# Design review: a minibinder against a bacterial UPF0102 protein

The site on the bacterial UPF0102 protein SAMN02746089_02499 posed a problem of mixed chemistry. Aromatic and aliphatic side chains lay beside loops carrying both positive and negative charges, so a binder had to cover a greasy surface while accommodating its polar border. Every structure and outcome described here was computed, and none was measured.

Target sequence: MNNKDLGVLGERIAESYLTQMGYKILERNFRGSRGEIDIIAQDDDVICFIEVKTRTGEVYGTPSESIDIRKMAKISHMAMMYLYKKKLRNKPCRFDVVEIWIDRDTEEVKRINLIKDAFDFV

Starting binder, 73 residues: RRRFRRRRFSRLSRDRYGRLWALADFLYDNEEEFYAEYRRKTGKKDPDEDDFFDFASKEVIRYFREEERERER

Here is the predicted structure of the unmutated complex.
């Protein structure tokens, strides 16, 4: 299974998991000129902009202080665009990350980690 | 620098959860001013929505960061 197929599978798994956790899915793959947001969902009254990370190994190589400021900026830009285009005002917002470990050979889900409030607006 | 009709971000911009909509709200309230600045800087008369938003959101973020730094000094 190539990385593109893993990404698609990971997003499907994340959507199902978030629904199970009580999130309401609002949009998938919201795209603009500067990037995209994998999932936009609502956790109670909070609009969550969600990045899905699909991994195929141990939790190796993730630095304890690893911050991808460029990715955070792209997500922040797209989130602001979503609010602007939808004319959503006075809505609390949050950025979440879903990490999914998948066995590349069996395609079994080994682990799912939901990180609420993963980063601030950048 | 041109002063905007609304000079301050909502106090909710200081809150983790309210910050993003406060920035979007600022852009909405100052839309005419951002269009004028876009035309001035690019020479383009009628931007599509993506081009306009890309320009305007960067300006809003820049103003927010400047205000944030001033509050912390």
């Amino acid at each position: 299974m190539n990385n593109k197929d893993l990404g698609v599978l990971g997003e499907r798994i994340a959507e199902s998991y978030l629904t199970q956790m009580g999130y309401k899915i609002l949009e998938r793959n919201f795209r603009g000129s500067r990037g995209e947001i994998d999932i936009i969902a609502q956790d109670d009254d909070v609009i969550c902009f969600i990045e899905v990370k699909t991994r195929t190994g141990e939790v190796y190589g993730t630095p304890s202080e690893s911050i991808d400021i460029r990715k955070m900026a792209k997500i922040s830009h797209m989130a602001m665009m979503y609010l602007y285009k939808k004319k959503l005002r006075n809505k609390p917002c949050r950025f979440d990350v879903v990490e999914i470990w998948i066995d590349r050979d069996t395609e079994e889900v080994k682990r799912i980690n939901l990180i609420k409030d993963a980063f601030d607006f950048v | 620098r041109r002063r905007f009709r609304r000079r301050r971000f909502s106090r909710l911009s200081r809150d983790r959860y309210g910050r993003l909509w406060a920035l979007a709200d600022f852009l909405y309230d100052n839309e005419e001013e951002f269009y004028a600045e876009y035309r001035r800087k690019t020479g383009k008369k009628d931007p599509d929505e993506d081009d306009f938003f890309d320009f305007a959101s960067k300006e809003v973020i820049r103003y927010f960061r400047e205000e944030e730094r001033e509050r912390e000094r």

The starting binder met the target through a loop and two helices. A script chose the mutations, and each step was built on, and compared with, the best design so far. Mutations always refer to the binder.

1. The likely effect of I61F, in the binder's second helix, was a fall in predicted binding, and it was dropped. Ile61 had rested against the target's Phe121, and phenylalanine kept that contact while also reaching Met80. The added contact did not explain the decline, though a rigid ring may have fitted less comfortably.

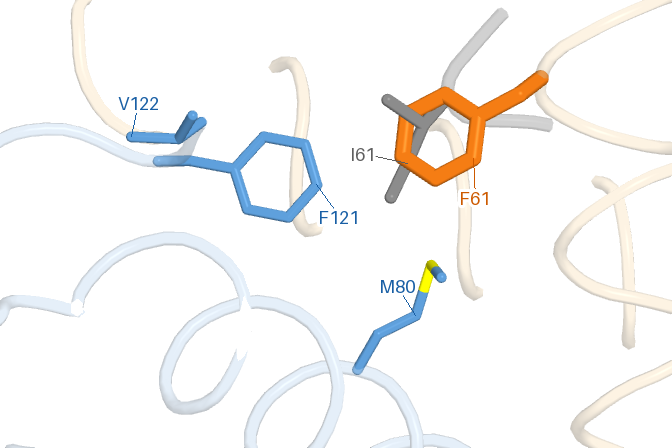
I61F near the target's Met80, Phe121 and Val122, with the old side chain in gray, the new one in orange and target residues in blue. The close-ups each come from a single predicted structure, whose polar contacts are dashed; some don't hold up in repeat predictions, and the text doesn't count them.

2. Under W21M, in the first helix, predicted binding was better, and this became the best design so far. Tryptophan had lain against the target's Asn90 and Lys91. Methionine kept both and added Leu83, Leu88, Arg89 and Cys93. Its slim, flexible chain probably reached nonpolar surface that the broad indole could not.

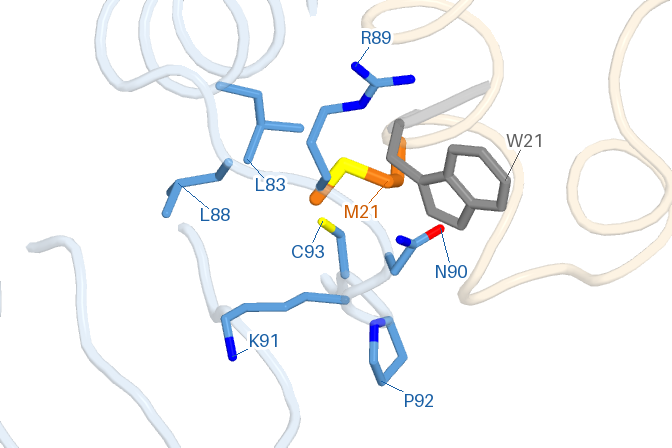
W21M beside the target's Leu83 and the stretch from Leu88 to Cys93.

3. The model suggested that L27F, in the first helix, left affinity far lower, and leucine stayed. Both side chains lay against the target's Tyr84, so the ring found no new partner. Farther away, the binder's Arg16 lost its salt bridge to the target's Asp120, hinting that the extra bulk shifted the binder.

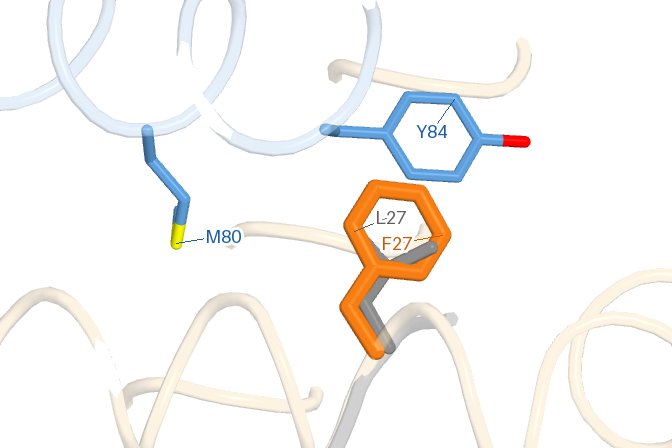
L27F with the target's Met80 and Tyr84.

4. The predicted effect of L20D, in the first helix, was much weaker binding, and it was discarded. Leu20 had filled a pocket formed by the target's Phe49, Ala79, Met80, Leu83, Cys93, Phe95 and Phe121. Aspartate reached only Phe121, and the backbone hydrogen bond between the binder's Tyr17 and the target's Cys93 disappeared. A short, charged side chain was presumably a poor substitute in so oily a cavity.

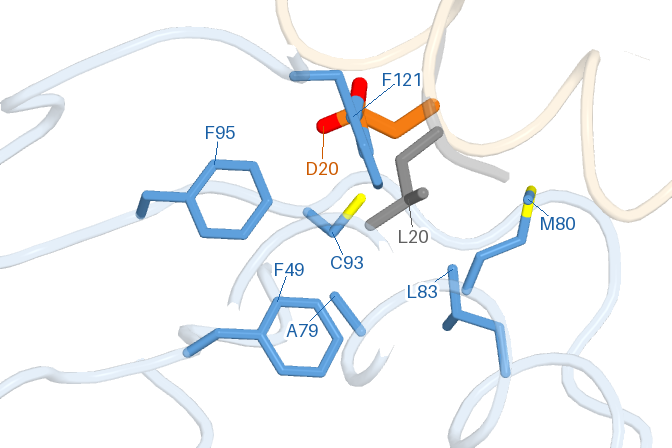
L20D at the target pocket that includes Phe49, Met80, Leu83, Phe95 and Phe121.

5. Under E31D, in the first helix, predicted binding was essentially unaffected, so glutamate stayed. The shorter aspartate gave up packing against the target's Tyr84 but still hydrogen bonded to it. Either acid seemed able to serve that tyrosine.

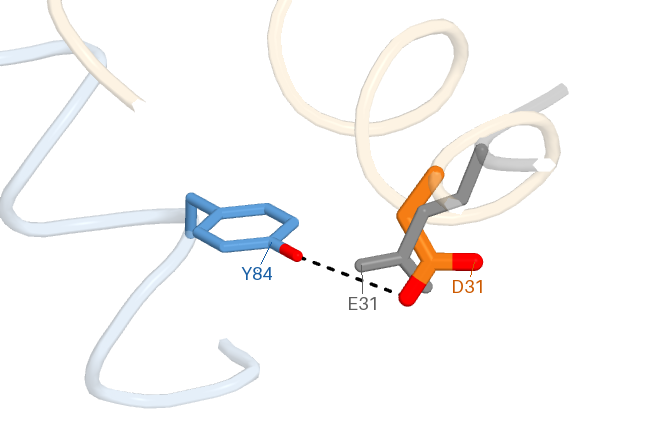
E31D beside the target's Tyr84.

6. The model suggested that L20Y, A24S and D54N together left affinity far lower, and the set was dropped. Leu20 had occupied the pocket, Ala24 had touched the target's Leu83, and Asp54, in the second helix, had engaged the target's Arg34 and His77. The variant could not be docked reliably, so its contacts were unknown. Adding hydroxyls to a nonpolar face was a plausible cost, but no mutation could be singled out.

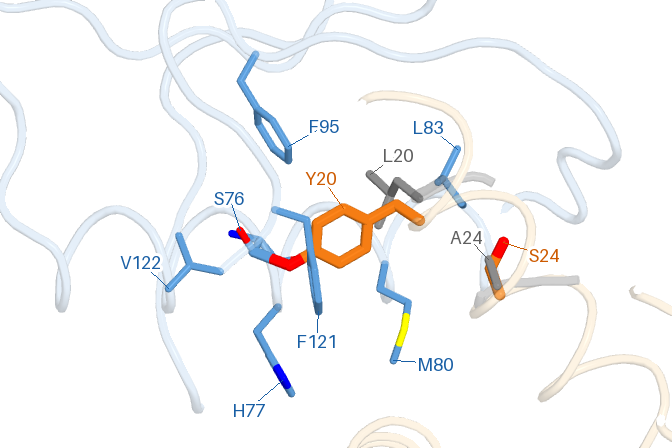
L20Y and A24S, with target residues including Met80, Leu83, Phe95 and Phe121.

7. The expected effect of L20R was much weaker binding, and leucine again stayed. Arginine formed a salt bridge with the target's Asp120 and still touched Cys93, Phe95 and Phe121, but it lost Phe49, Ala79, Met80 and Leu83. The new charge pair apparently could not repay the loss of nonpolar burial.

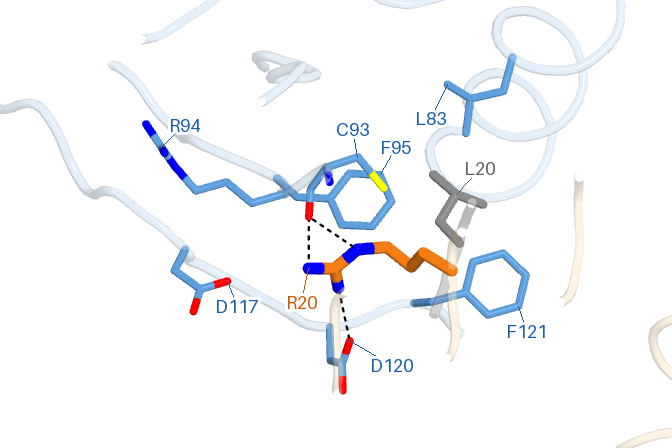
L20R near the target's Cys93, Phe95, Asp120 and Phe121.

8. Under R19K, L20W and E31V, all in the first helix, predicted binding was far worse, and none was kept. Lys19 lost the salt bridge that arginine had made to the target's Asp120, and Val31 only grazed Tyr84, with no hydrogen bond. Trp20 lay toward the target's strands, touching Arg94 but leaving Ala79, Met80 and Leu83. Any of these losses could have contributed.

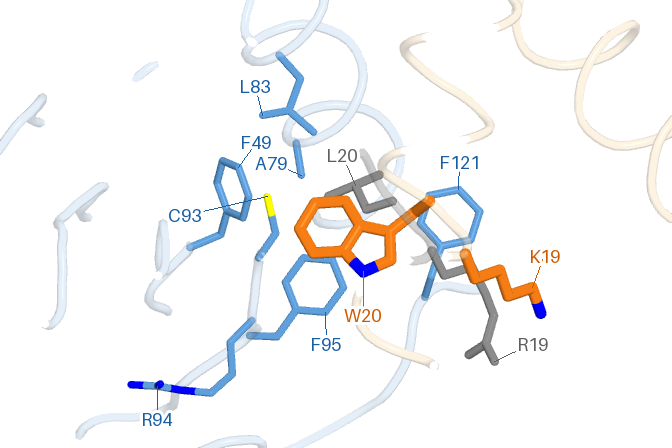
L20W and R19K, with target residues including Phe49, Cys93, Arg94 and Phe121.

9. The model suggested that D54N alone left affinity about where it was, and it was not adopted at this step. The amide gave up the salt bridge to the target's Arg34 but stayed against that residue, kept the hydrogen bond to His77 and added one to Ser33. The negative charge therefore looked dispensable.

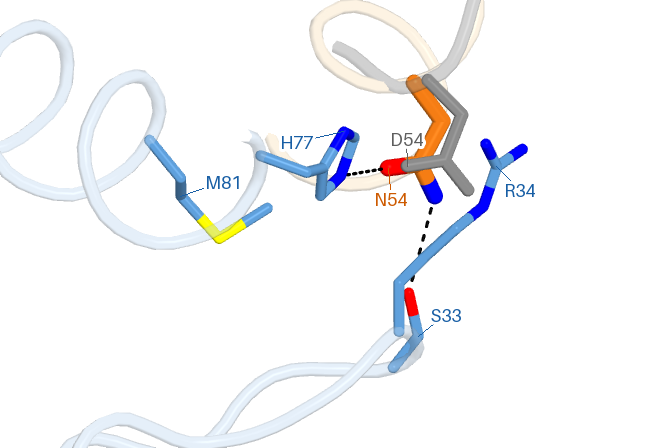
D54N among the target's Ser33, Arg34, His77 and Met81.

10. The predicted effect of D25N, in the first helix, was stronger binding, and it joined W21M in the best design so far. Aspartate had formed a salt bridge with the target's Arg89. Asparagine still lay against Arg89 and hydrogen bonded to the backbone of Leu88. An amide can donate a hydrogen bond where a carboxylate cannot, which may have been worth more than an exposed charge pair.

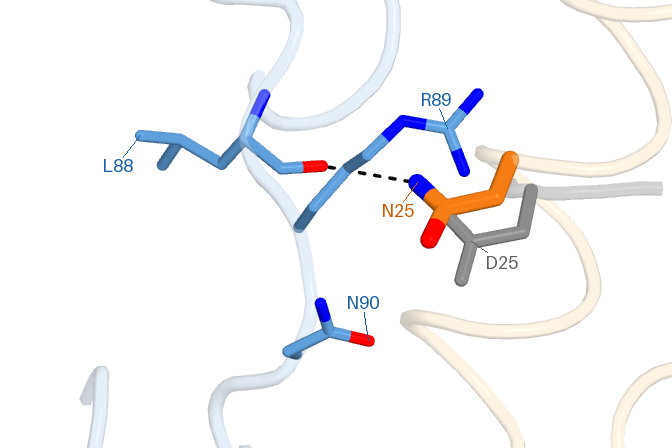
D25N beside the target's Leu88, Arg89 and Asn90.

11. Under Y28Q, D50E and D54N, predicted binding was better, and all three were carried forward. In the first helix, Tyr28 had touched the target's Tyr84 and Lys87; glutamine kept Tyr84 and hydrogen bonded to Arg89 and the Leu83 backbone. In the second helix, Asp50 had merely touched the target's Ser33, whereas the longer glutamate hydrogen bonded to its side chain and backbone and reached Gly32 and Met81. Asn54 traded the Arg34 salt bridge for a hydrogen bond to His77. Since D54N alone had been neutral, the other two were likelier sources of the gain, but neither was isolated.

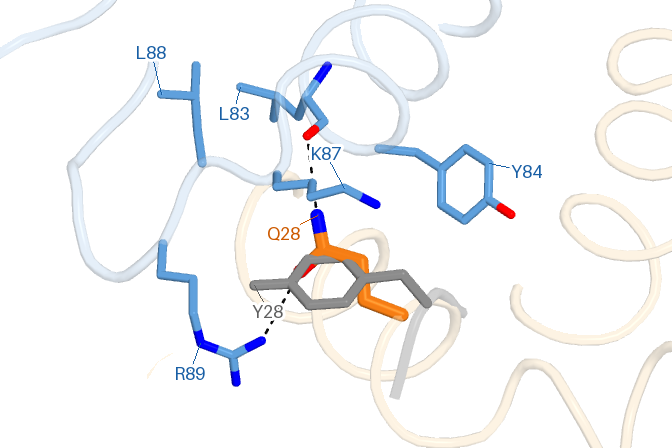
Y28Q with the target's Leu83, Tyr84, Lys87 and Arg89.

12. The model suggested that L20F, D29E and E49T left affinity lower, and they were dropped. Phe20 kept the helical side of the pocket but lost the target's strand residues Phe49, Cys93 and Phe95. Nearby, Glu29 lost the salt bridge that aspartate had made to the target's Arg89. In the second helix, Thr49 settled against the target's Tyr84 and Lys85, which glutamate had only brushed. The binder's Arg16 also lost its salt bridges, so the decline had several possible causes.

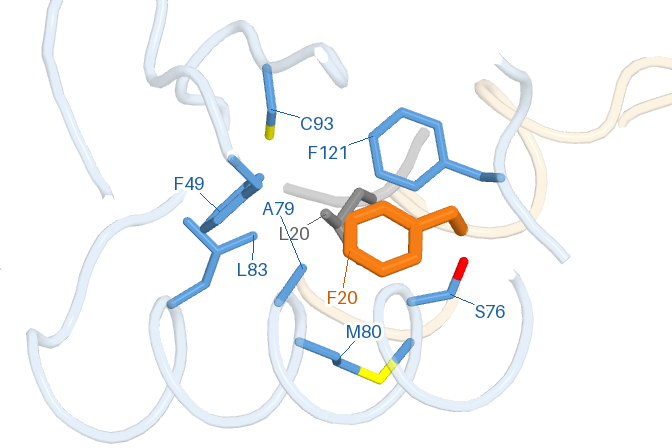
L20F among target residues including Phe49, Ala79, Met80, Leu83 and Phe121.

13. The computed effect of M21E was weaker binding, and methionine stayed. Glutamate touched the target's Pro92 and Cys93 but left Leu83, Leu88, Arg89 and Lys91. It hydrogen bonded to the Cys93 backbone, while the binder's Tyr17 lost its own backbone bond there. As in step 2, the position seemed to reward a side chain that reached the target's leucines.

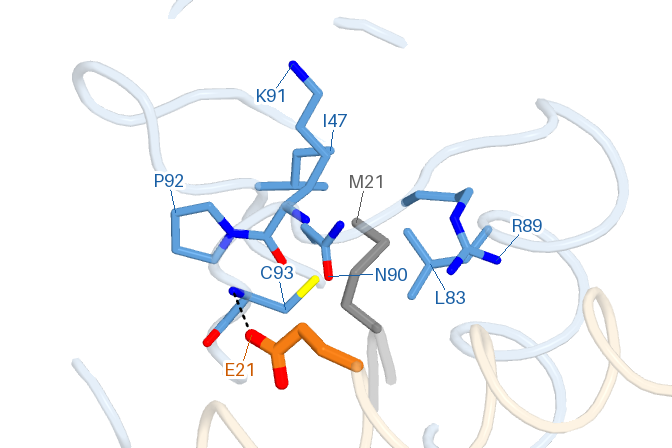
M21E near the target's Leu83, Lys91, Pro92 and Cys93.

14. Under L20M, L23V and R65V, predicted binding was far worse, and the set was discarded. Met20 touched the same pocket residues as leucine. One turn along, the shorter Val23 kept the target's Met80 but lost Phe121, while position 65, in the second helix, had no lasting contact before or after. The binder's Tyr17 also lost its backbone bond to the target's Cys93. Valine's low helix propensity may have contributed, but the mutations were not separated.

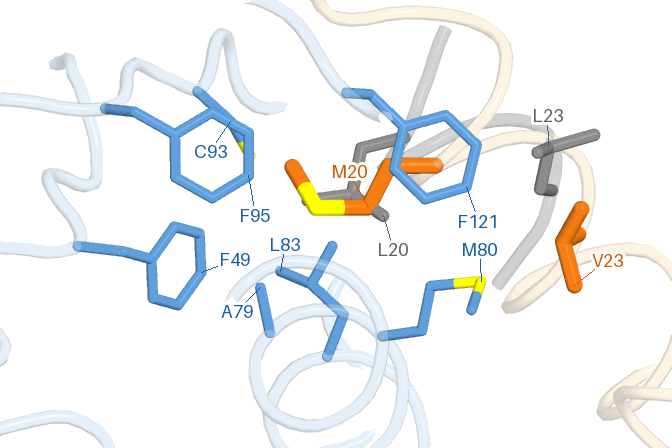
L20M and L23V, with target residues including Met80, Leu83, Phe95 and Phe121.

15. The model suggested that R11E, in the binder's loop, left affinity roughly unchanged, and arginine stayed. Neither residue made a persistent contact with the target, which probably explained why reversing the charge mattered so little.

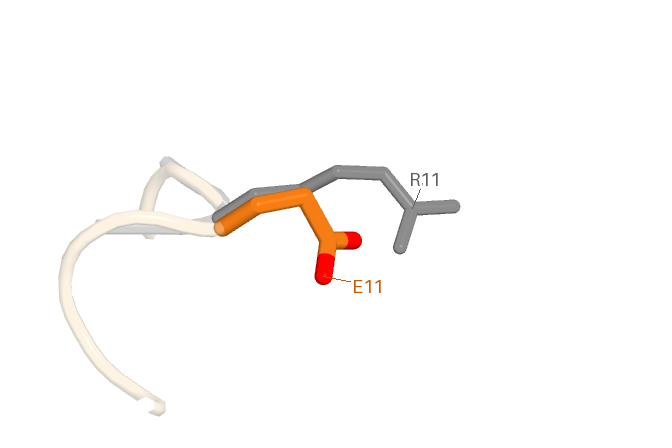
R11E, with no target residue close enough to be drawn.

16. The predicted effect of L12I, L20M and E49Q was weaker binding, and they were not kept. In the loop, Ile12 lost leucine's faint contact with the target's Asn90. Gln49, like glutamate, only skimmed the target's Tyr84 and Lys85, and Met20 again retained the pocket contacts. These changes did not explain the decline. Methionine's greater flexibility was a possible cost, but L20M was never tested alone.

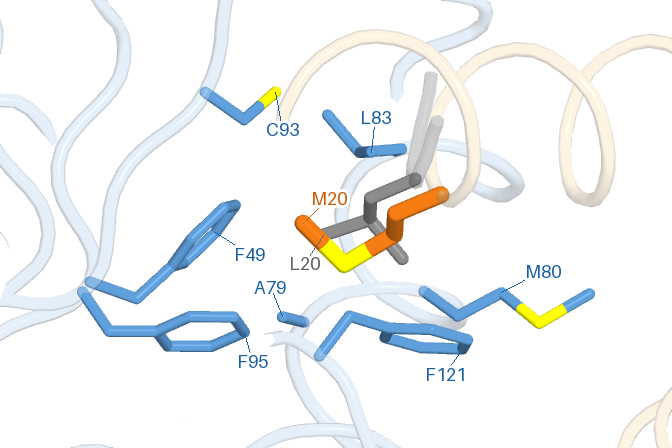
L20M in the target pocket that includes Phe49, Met80, Leu83, Phe95 and Phe121.

17. Under L12D, predicted binding was about the same, so leucine stayed. Aspartate gave up the glancing contact with the target's Asn90 and made no lasting replacement. Like its neighbor at position 11, this residue appeared peripheral.

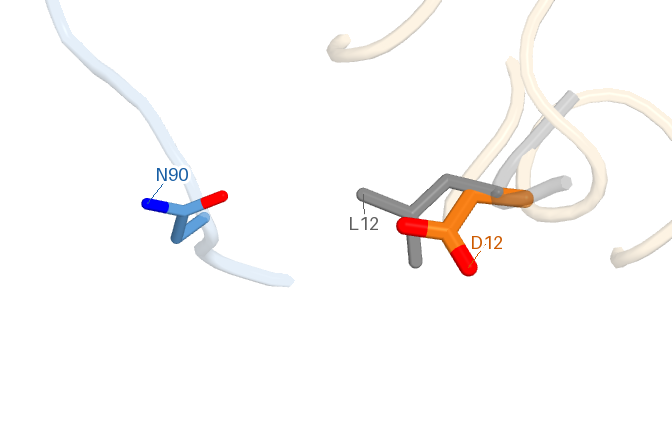
L12D near the target's Asn90.

18. The model suggested that A24D, in the first helix, left affinity lower, and it was dropped. Aspartate touched the target's Leu83 as alanine had, but the binder's Met21 lost Leu83 and its Tyr17 lost the target's Asp117. A carboxylate against a leucine was probably costly to strip of water and may have crowded its neighbors.

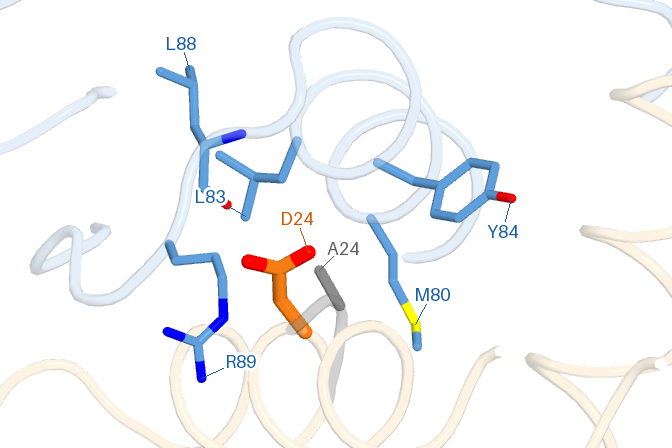
A24D among the target's Met80, Leu83, Tyr84, Leu88 and Arg89.

19. The expected effect of L27Y was much weaker binding, and it was discarded. Tyrosine, like leucine, touched only the target's Tyr84. Meanwhile the binder's Arg16 lost its salt bridges to the target's Asp117 and Asp120, and its Tyr17 lost the backbone bond to Cys93. As with L27F, an aromatic ring here seemed to unsettle the distant loop.

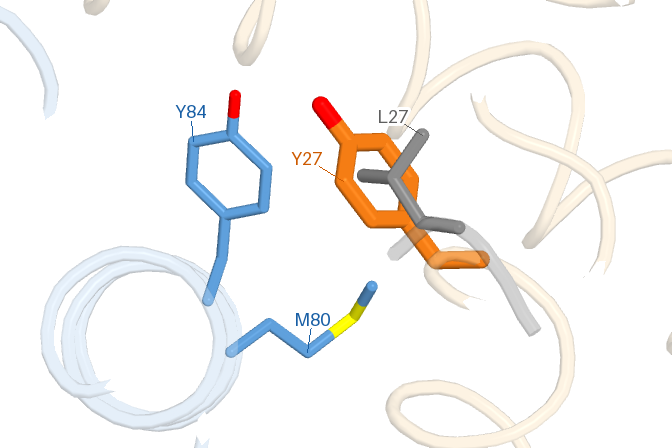
L27Y with the target's Met80 and Tyr84.

The best design overall came from step 11 and carried W21M, D25N, Y28Q, D50E and D54N. It was predicted to bind far better than the starting design, and its interface was modelled with confidence.

Final binder: RRRFRRRRFSRLSRDRYGRLMALANFLQDNEEEFYAEYRRKTGKKDPDEEDFFNFASKEVIRYFREEERERER

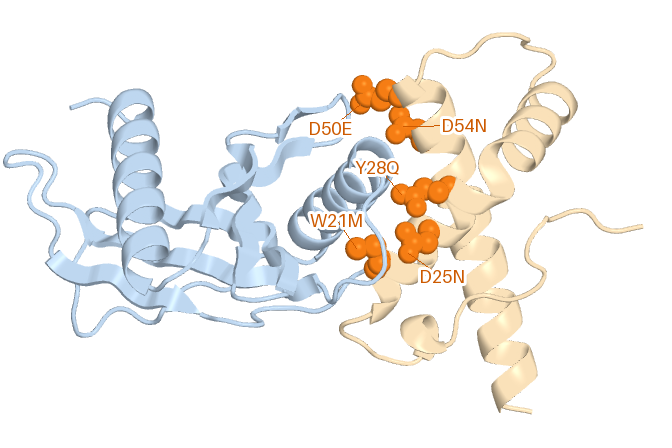
The final complex, with the target in pale blue, the binder in pale orange and side chains that differ from the start as orange spheres.

For this target, the predictions favored a closely fitted aliphatic core. The binder's Leu20 spanned the pocket between the target's Met80 and Leu83 on one side and Phe49, Cys93 and Phe95 on the other. Flexible Met21, small Ala24, and Leu23 and Leu27 extended that face. The binder's Phe53 covered the target's helix from His77 to Tyr84, although it was never varied.

Around the core, the predictions favored polar side chains that reached the target's backbone: Asn25 to Leu88 and, as part of a joint change, Gln28 to Leu83 and Glu50 to Ser33. Salt bridges from binder positions 25 and 54 were dispensable. The loop anchors looked worth preserving, since Arg16's pairing with the target's Asp117 and Asp120 and Tyr17's backbone bond to Cys93 often broke in poorer variants.

The predictions argued against charge at binder positions 20, 21 and 24, and against aromatic rings at 21, 27 and 61. Every variant that replaced Leu20 fared worse, although only aspartate and arginine were tested alone.